# Shaping a minibinder against the pilus assembly protein CpaE

The target is CpaE from Chloroflexia, possibly a single domain of it: MIEIDLAHQLHDAGLVWRPAPLDFFALPDREIDEIYVISDQSAFLQLYNGYPVVAFHGASEWALDYILLNEVVWMPTEGQLREQIERRIPAAAVLRLERTSDGYRCAAGSHTLDAPTAAAALGLMLLQLLRDDTRPIDDR

The starting design is an 85-residue minibinder: GKGKKKRIIQIKINLALPPDKNGNPKIAGAMVYVTIKEEGKPEPEELIFYLRLPDGFDDSEENMKKLAARAAEVTLKLIEEMENQ

This is the structural model for those sequences.
């Protein structure tokens, strides 16, 4: 897993997250050093004509904060990082991740970089691509 | 003749867990997914938000009902804010 600081950098660089079950994420407060996972069990409800459901809401001890999605920080897995890189390089370009004696080397498009872990190499590569690309990548 | 179009709001709630250092899973929050289908609009609107839950929240039936009510309340607040902009 990439470091939370790198995930914040990816977020600030414009990485878009479409949350799904079993995805990992961090909160926007950088003082919170925890990683969360979305469970795969869902509850569902429906509202008609915007009718509020206040009959079950608890008293003062039931204080809840909400955070909008664009403030929540995606913690992508190595597979998710690879997919995001592939969307941002030409179809004929090579994506290479190579273990070296000192860590890992990632090459994608015109970029090459080294990092101590595979996740860091992929994360830093994606960060470079995000900072170079001002247009969204079409996912077909 | 009514002044407002009818809508259906669908809410999906998934609990979110931190890594549990003590072997017991803790419920930290919930990711809330909202789809808004309004009469006369061809495309639904979507919004997603995270609810932070109080310490000690468990998934008992009573707590899950409270969570659903809060998710609906925040959803309606957010929809109202969108419409007033």
């Amino acid at each position: 897993m990439i470091e939370i600081d790198l995930a914040h950098q990816l977020h600030d660089a414009g990485l878009v997250w479409r949350p799904a079950p079993l995805d990992f994420f961090a909160l926007p407060d950088r003082e919170i050093d925890e990683i969360y996972v979305i469970s795969d069990q869902s509850a569902f409800l429906q509202l008609y004509n915007g009718y509020p459901v206040v009959a079950f809401h608890g008293a003062s001890e039931w204080a809840l904060d909400y955070i909008l999605l664009n403030e929540v920080v995606w913690m992508p897995t190595e597979g998710q990082l690879r997919e995001q890189i592939e969307r941002r390089i030409p179809a004929a370009a090579v994506l290479r991740l190579e273990r070296t004696s000192d860590g890992y080397r990632c090459a994608a498009g015109s970029h090459t970089l080294d990092a101590p872990t595979a996740a860091a190499a992929l994360g830093l590569m994606l960060l470079q691509l995000l900072r170079d690309d001002t247009r969204p990548i079409d996912d077909r | 003749g009514k002044g407002k179009k009818k809508r259906i709001i669908q809410i999906k709630i998934n609990l979110a867990l931190p890594p549990d250092k003590n072997g017991n899973p803790k419920i930290a929050g919930a990711m809330v997914y909202v789809t808004i289908k309004e009469e006369g609009k061809p495309e639904p609107e979507e919004l997603i938000f995270y609810l932070r839950l109080p310490d000690g929240f468990d998934d008992s039936e009573e707590n899950m009902k409270k969570l659903a009510a809060r998710a609906a309340e925040v959803t309606l607040k957010l929809i109202e804010e969108m419409e007033n902009q």

The binder meets the target with three strands, a loop and a helix. Its first strand runs along the target stretch from Val37 to Asn49, joined to it by backbone hydrogen bonds, and its third strand pairs with target Asp65 to Leu69. Between these, its second strand rests on target Trp17, Phe25, Tyr36 and Ile38. The loop and helix cover target Trp62 and reach across to target Leu47 and Tyr66.

Every structure and binding effect described here is a prediction, and none has been measured. Each design makes one change to the current lead, which at first is the starting design, and is compared with it.

## The helix, loop and third strand

Checked in silico, Glu73Lys looks like a downgrade for the binder. Glu73, on the helix, has no steady contact with the target, and lysine only grazes target Ser60. Binder Asn14 also trades its packing on target Ser42 for a hydrogen bond to the backbone of target Gln41. These small shifts do not explain the result.

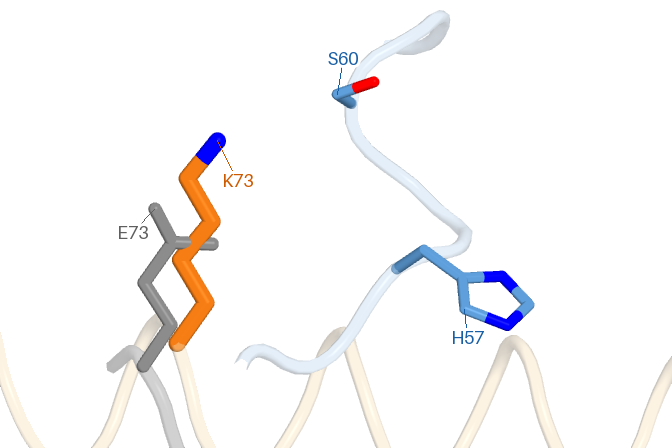
Glu73Lys near target His57 and Ser60, with the old side chain in gray, the new one in orange and target residues in blue. Each close-up shows one of several predicted models, with close polar atoms joined by dashes; the discussion ignores those that don't recur across predictions.

Per the model, Phe57Gln probably impairs recognition of the target. In the binder's loop, Phe57 lies against target Trp62. Glutamine still touches that ring and adds a hydrogen bond to the residue, while binder Arg52 loses its packing on target Ile67. A broad aromatic face likely suits the tryptophan better than a polar amide, which must give up water to sit there.

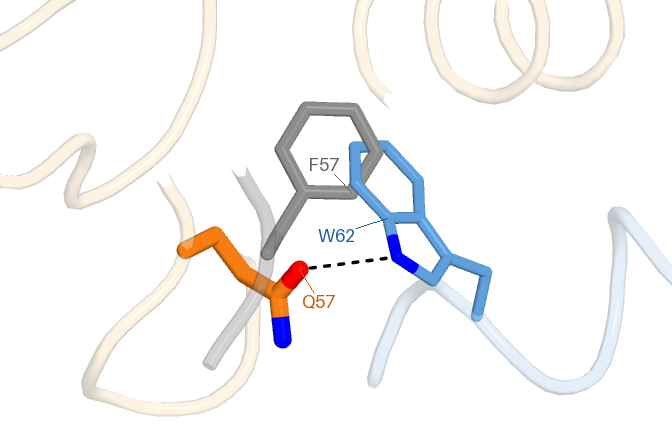
Phe57Gln beside target Trp62.

The model says Ile48Met weakens the interface. Both side chains pack on target Pro19 and Leu69 from the third strand, but with methionine the backbone hydrogen bond to Leu69 disappears. Isoleucine branches close to the backbone and favors a strand conformation, so it may hold this pairing in place better than flexible methionine.

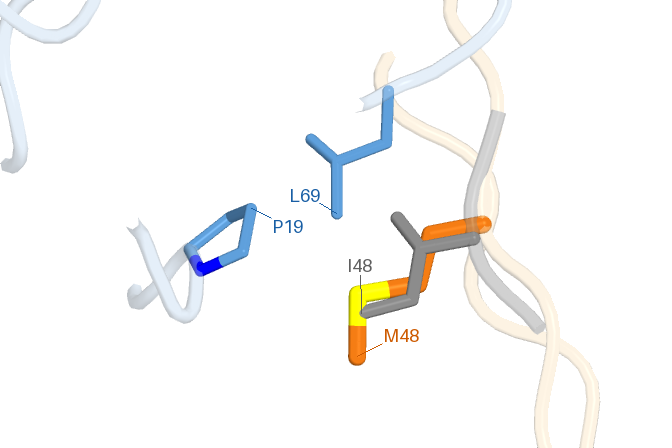
Ile48Met with target Pro19 and Leu69.

## Along the strands

The Pro18Lys mutation is predicted to boost affinity for the target. Pro18, at the end of the first strand, packs on target Tyr36. Lysine keeps that contact, packs on target Glu34 as well and forms a salt bridge with it. Nearby, binder Leu15 gains a backbone hydrogen bond to target Gln41, although a few packing contacts with target Ser42 and Ile35 are lost. Lysine seems well matched to this spot, with a hydrocarbon stem for the ring and a positive tip for the acid. This design becomes the current lead.

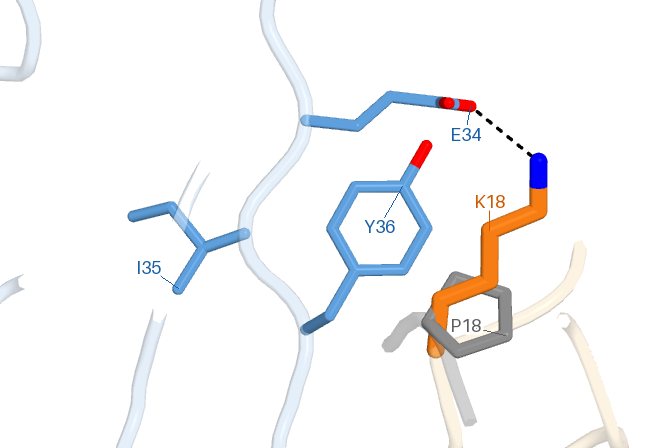
Pro18Lys with target Glu34, Ile35 and Tyr36.

The Lys18Glu change seems to hurt badly in the model. Glutamate still packs on target Tyr36, but the salt bridge gives way to two negative charges close together. The order of preference, lysine over proline and far over glutamate, suggests that charge opposite target Glu34 is what matters here. Lys18 stays.

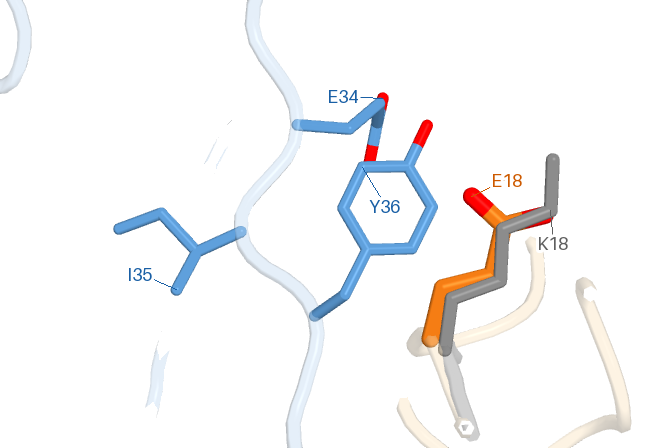
Lys18Glu with target Glu34, Ile35 and Tyr36.

In silico, Ile48Phe looks like a major downgrade. Phenylalanine retains the packing on target Pro19 and Leu69 and the backbone bond to Leu69. Elsewhere, binder Tyr33 loses its hydrogen bond to the backbone of Pro19, and binder Leu15 its packing on target Gln41. The ring may crowd its neighbors, though the contacts hardly account for so large a drop. With methionine also disfavored, the site appears to want isoleucine's compact, branched shape as well as its hydrophobicity.

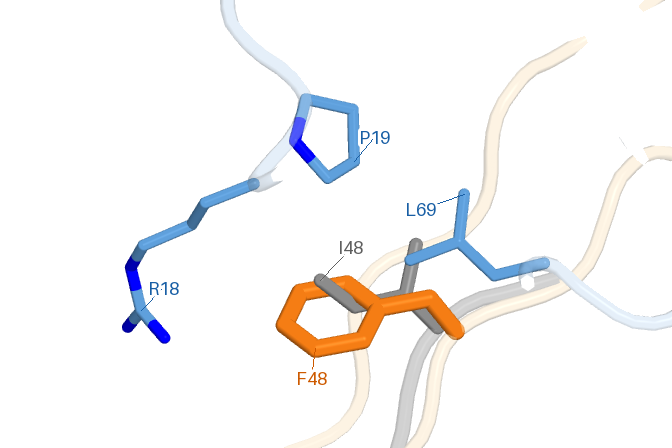
Ile48Phe with target Arg18, Pro19 and Leu69.

According to the model, Ile8Met probably leaves recognition intact. Near the start of the first strand, Ile8 packs on target Gln46 and Tyr48, whereas methionine touches only Tyr48. The contact with Gln46 therefore seems dispensable. With nothing gained, the current lead keeps Ile8.

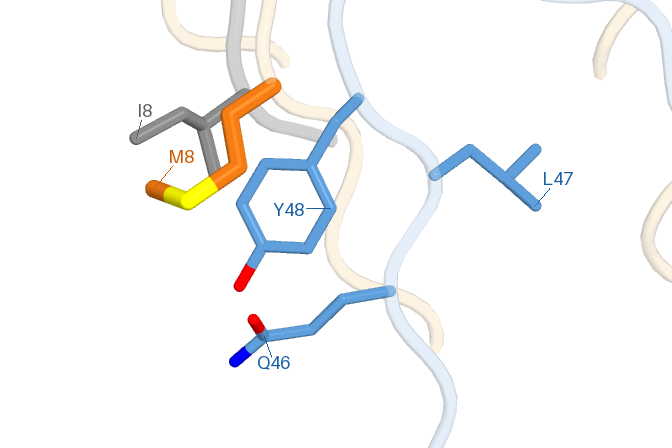
Ile8Met with target Gln46, Leu47 and Tyr48.

The model has Leu17Ala weakening the interface. Alanine preserves the first strand's backbone bond to target Val37 but loses leucine's packing on target Ser39. Binder Leu15 also lets go of target Gln41, and the salt bridge from binder Glu46 to target Arg18 breaks. Leucine's bulk may help seat this part of the strand, with effects beyond its own contacts.

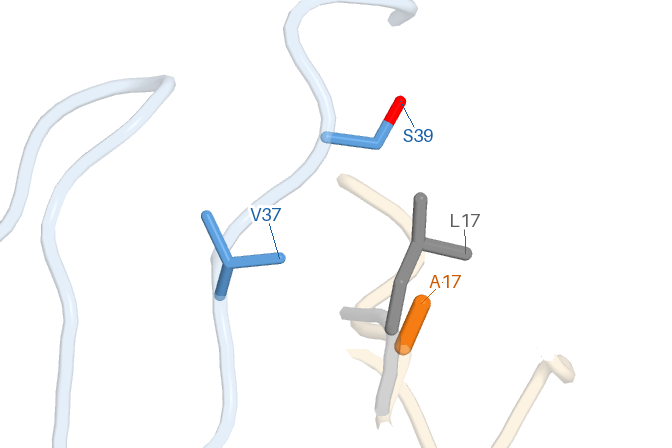
Leu17Ala with target Val37 and Ser39.

The Met31Trp mutation is expected to compromise affinity. From the second strand, Met31 packs on a hydrophobic patch formed by target Trp17, Phe25 and Ile38. Tryptophan touches all of these and also target Pro19, Leu69 and Val72, yet binder Leu15 and Asp59 both lose their hydrogen bonds to target Gln41. A plausible reading is that the large, rigid ring disturbs the fit around it. More contacts at one position need not improve the whole interface.

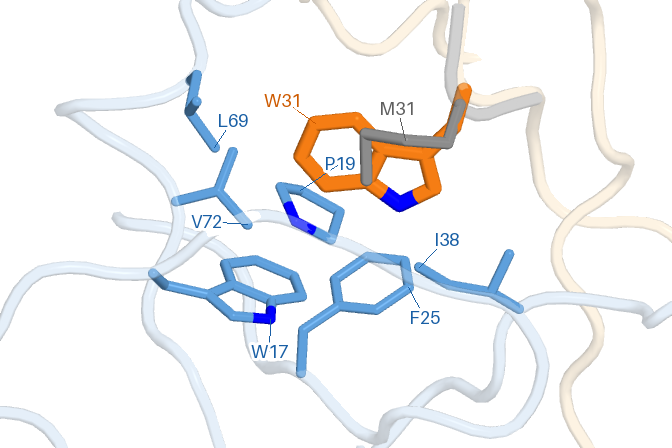
Met31Trp among target Trp17, Pro19, Phe25, Ile38, Leu69 and Val72.

## The face of the helix

The Arg70Ala change seems to help predicted binding. In the current lead, Arg70 packs on target Trp62, hydrogen bonds to its backbone and forms a salt bridge with target Asp65. Alanine gives up both polar interactions and packs on target Trp62 and Ala63. Its neighbors on the helix gain contacts too: Ala69 with target Phe56, Glu73 with target Ser60 and Val74 with target Ala63. The small side chain apparently lets the helix settle more closely, which outweighs the lost salt bridge. This design, carrying Pro18Lys/Arg70Ala, is now the current lead.

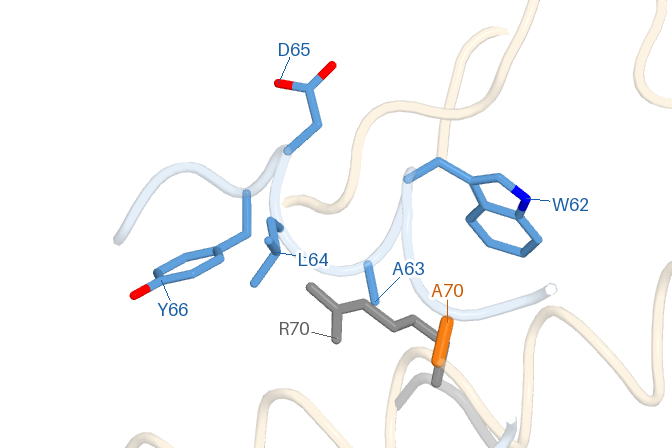
Arg70Ala with target Trp62, Ala63, Leu64, Asp65 and Tyr66.

Tested in silico, Ala70Glu looks like a severe downgrade. Glutamate packs on target Trp62 but loses target Ala63 and gains no polar partner. It probably puts both bulk and an unpaired charge into a close, nonpolar contact, and the nearby acid of target Asp65 may add to the cost. Alanine thus outperforms longer residues of either charge, and it stays.

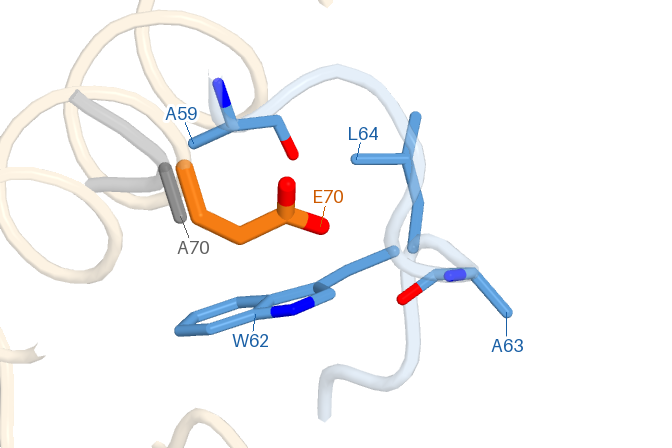
Ala70Glu with target Ala59, Trp62, Ala63 and Leu64.

Per the model, Ala72Met probably impairs recognition. Ala72 only brushes target Leu45 and Leu47, so there might appear to be room to fill. Methionine does pack on target Leu47 and Phe56, but binder Ile11 and Leu76 both lose their contact with Leu47. The longer side chain seems to displace packing that is already there.

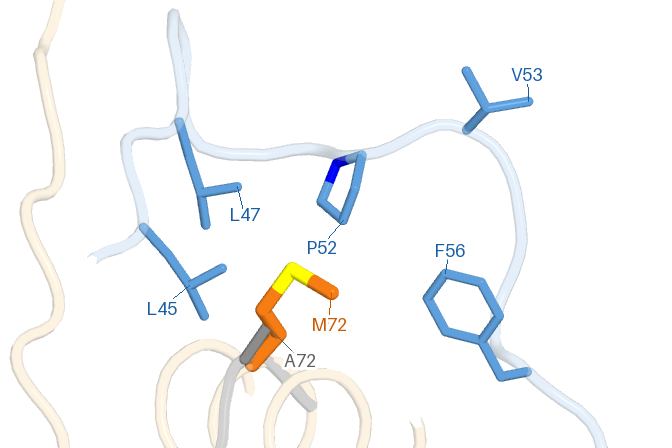
Ala72Met with target Leu45, Leu47, Pro52, Val53 and Phe56.

The model says Lys77Val leaves the interface about as it is. Lys77 makes only glancing contact with target Leu64 and Tyr66, and valine has no steady contact at all. This helix position likely contributes little, and the change is not carried forward.

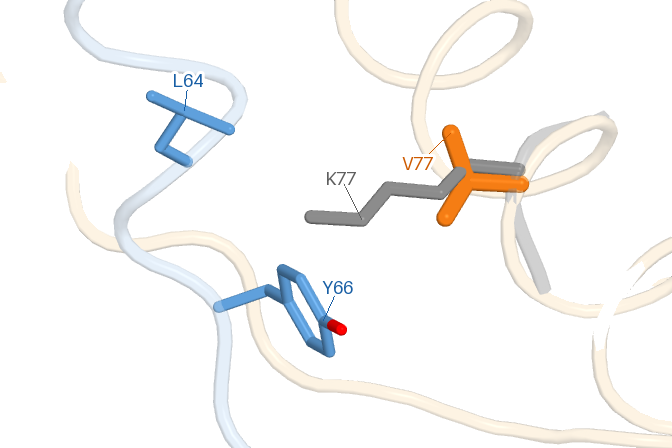
Lys77Val near target Leu64 and Tyr66.

## Polar and aromatic contacts on the strands and loop

The Gln10Thr mutation is predicted to spare affinity. From the first strand, glutamine and threonine each pack on target Gln46 and hydrogen bond to it. A shorter polar side chain appears to do the same job, and the current lead keeps Gln10.

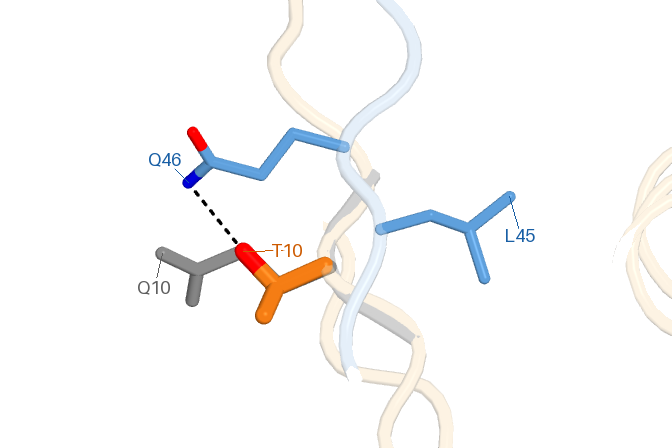
Gln10Thr with target Leu45 and Gln46.

The Asp59Tyr change seems to hurt modelled binding. Asp59, in the binder's loop, hydrogen bonds to target Gln41, whereas tyrosine finds no steady contact. The short carboxylate is probably well placed to accept that bond, and the much longer tyrosine offers nothing in its place.

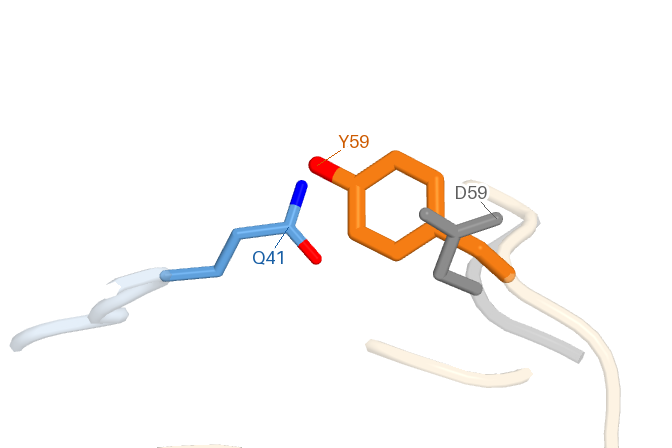
Asp59Tyr near target Gln41.

Checked in silico, Tyr50Phe looks like a downgrade. On the third strand, both rings pack on target Phe25, Leu27 and Ile67, and both residues keep the backbone bond to Ile67. Phenylalanine also touches target Tyr36, while binder Asn14 loses its hydrogen bond to target Ser42. The tyrosine hydroxyl has no evident partner on the target, so the contacts leave its advantage largely unexplained.

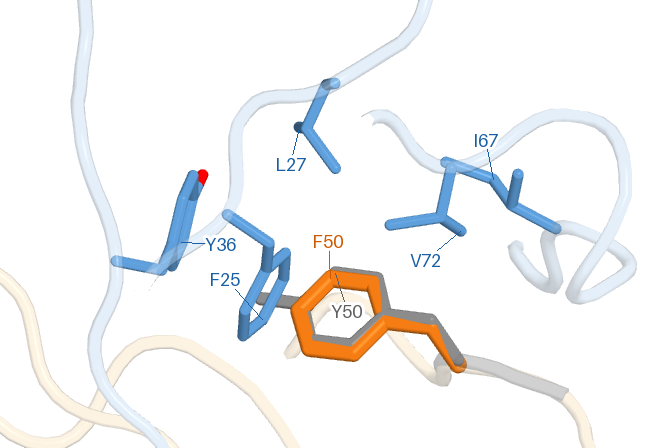
Tyr50Phe with target Phe25, Leu27, Tyr36, Ile67 and Val72.

In the model, Ile9Tyr probably leaves recognition intact. Either residue packs on target Leu47 and keeps the first strand's backbone bond to it, although with tyrosine binder Gln10 loses its hydrogen bond to target Gln46. This position seems to have room for a larger side chain without benefiting from it, so Ile9 stays.

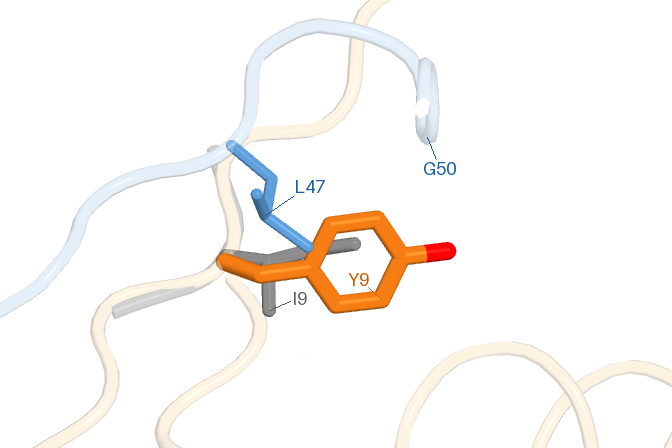
Ile9Tyr with target Leu47 and Gly50.

## What the target wants

The best design overall is Pro18Lys/Arg70Ala, which is predicted to bind far better than the starting design, with a confidently modelled interface.

Its sequence is: GKGKKKRIIQIKINLALKPDKNGNPKIAGAMVYVTIKEEGKPEPEELIFYLRLPDGFDDSEENMKKLAAAAAEVTLKLIEEMENQ

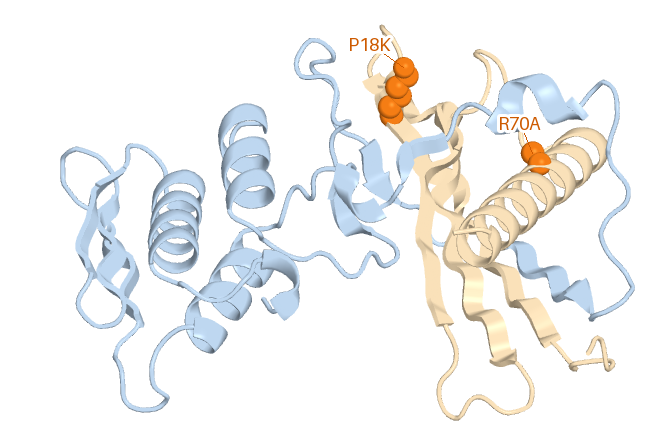
The whole final complex, with the target in pale blue, the binder in pale orange and the side chains changed by Pro18Lys/Arg70Ala as orange spheres.

The modelled interface rests on two strand pairings, binder residues 7 to 17 along target Val37 to Asn49 and binder residues 48 to 52 along target Asp65 to Leu69. Around them, the predictions favor hydrophobic side chains of the right size. These are the binder's Leu17 against target Ser39, its flexible Met31 on the patch around target Phe25, its branched Ile48 between target Pro19 and Leu69, and its Tyr50 over target Phe25, Leu27 and Ile67. Target Trp62 is best served by the aromatic ring of binder Phe57.

The predictions also favor a positive side chain at binder position 18, facing target Glu34, and a short hydrogen bond acceptor at position 59, facing target Gln41. On the helix, they favor alanine at positions 70 and 72, where small side chains seem to leave room for their neighbors to pack, and glutamate over lysine at 73. Binder positions 8, 9, 10 and 77 each tolerate the substitution tried.

The changes to avoid most, by these predictions, are an acid at binder position 18 or 70 and an aromatic ring at 48. Extra bulk at 31 or 72 is also disfavored, even though it adds contacts of its own.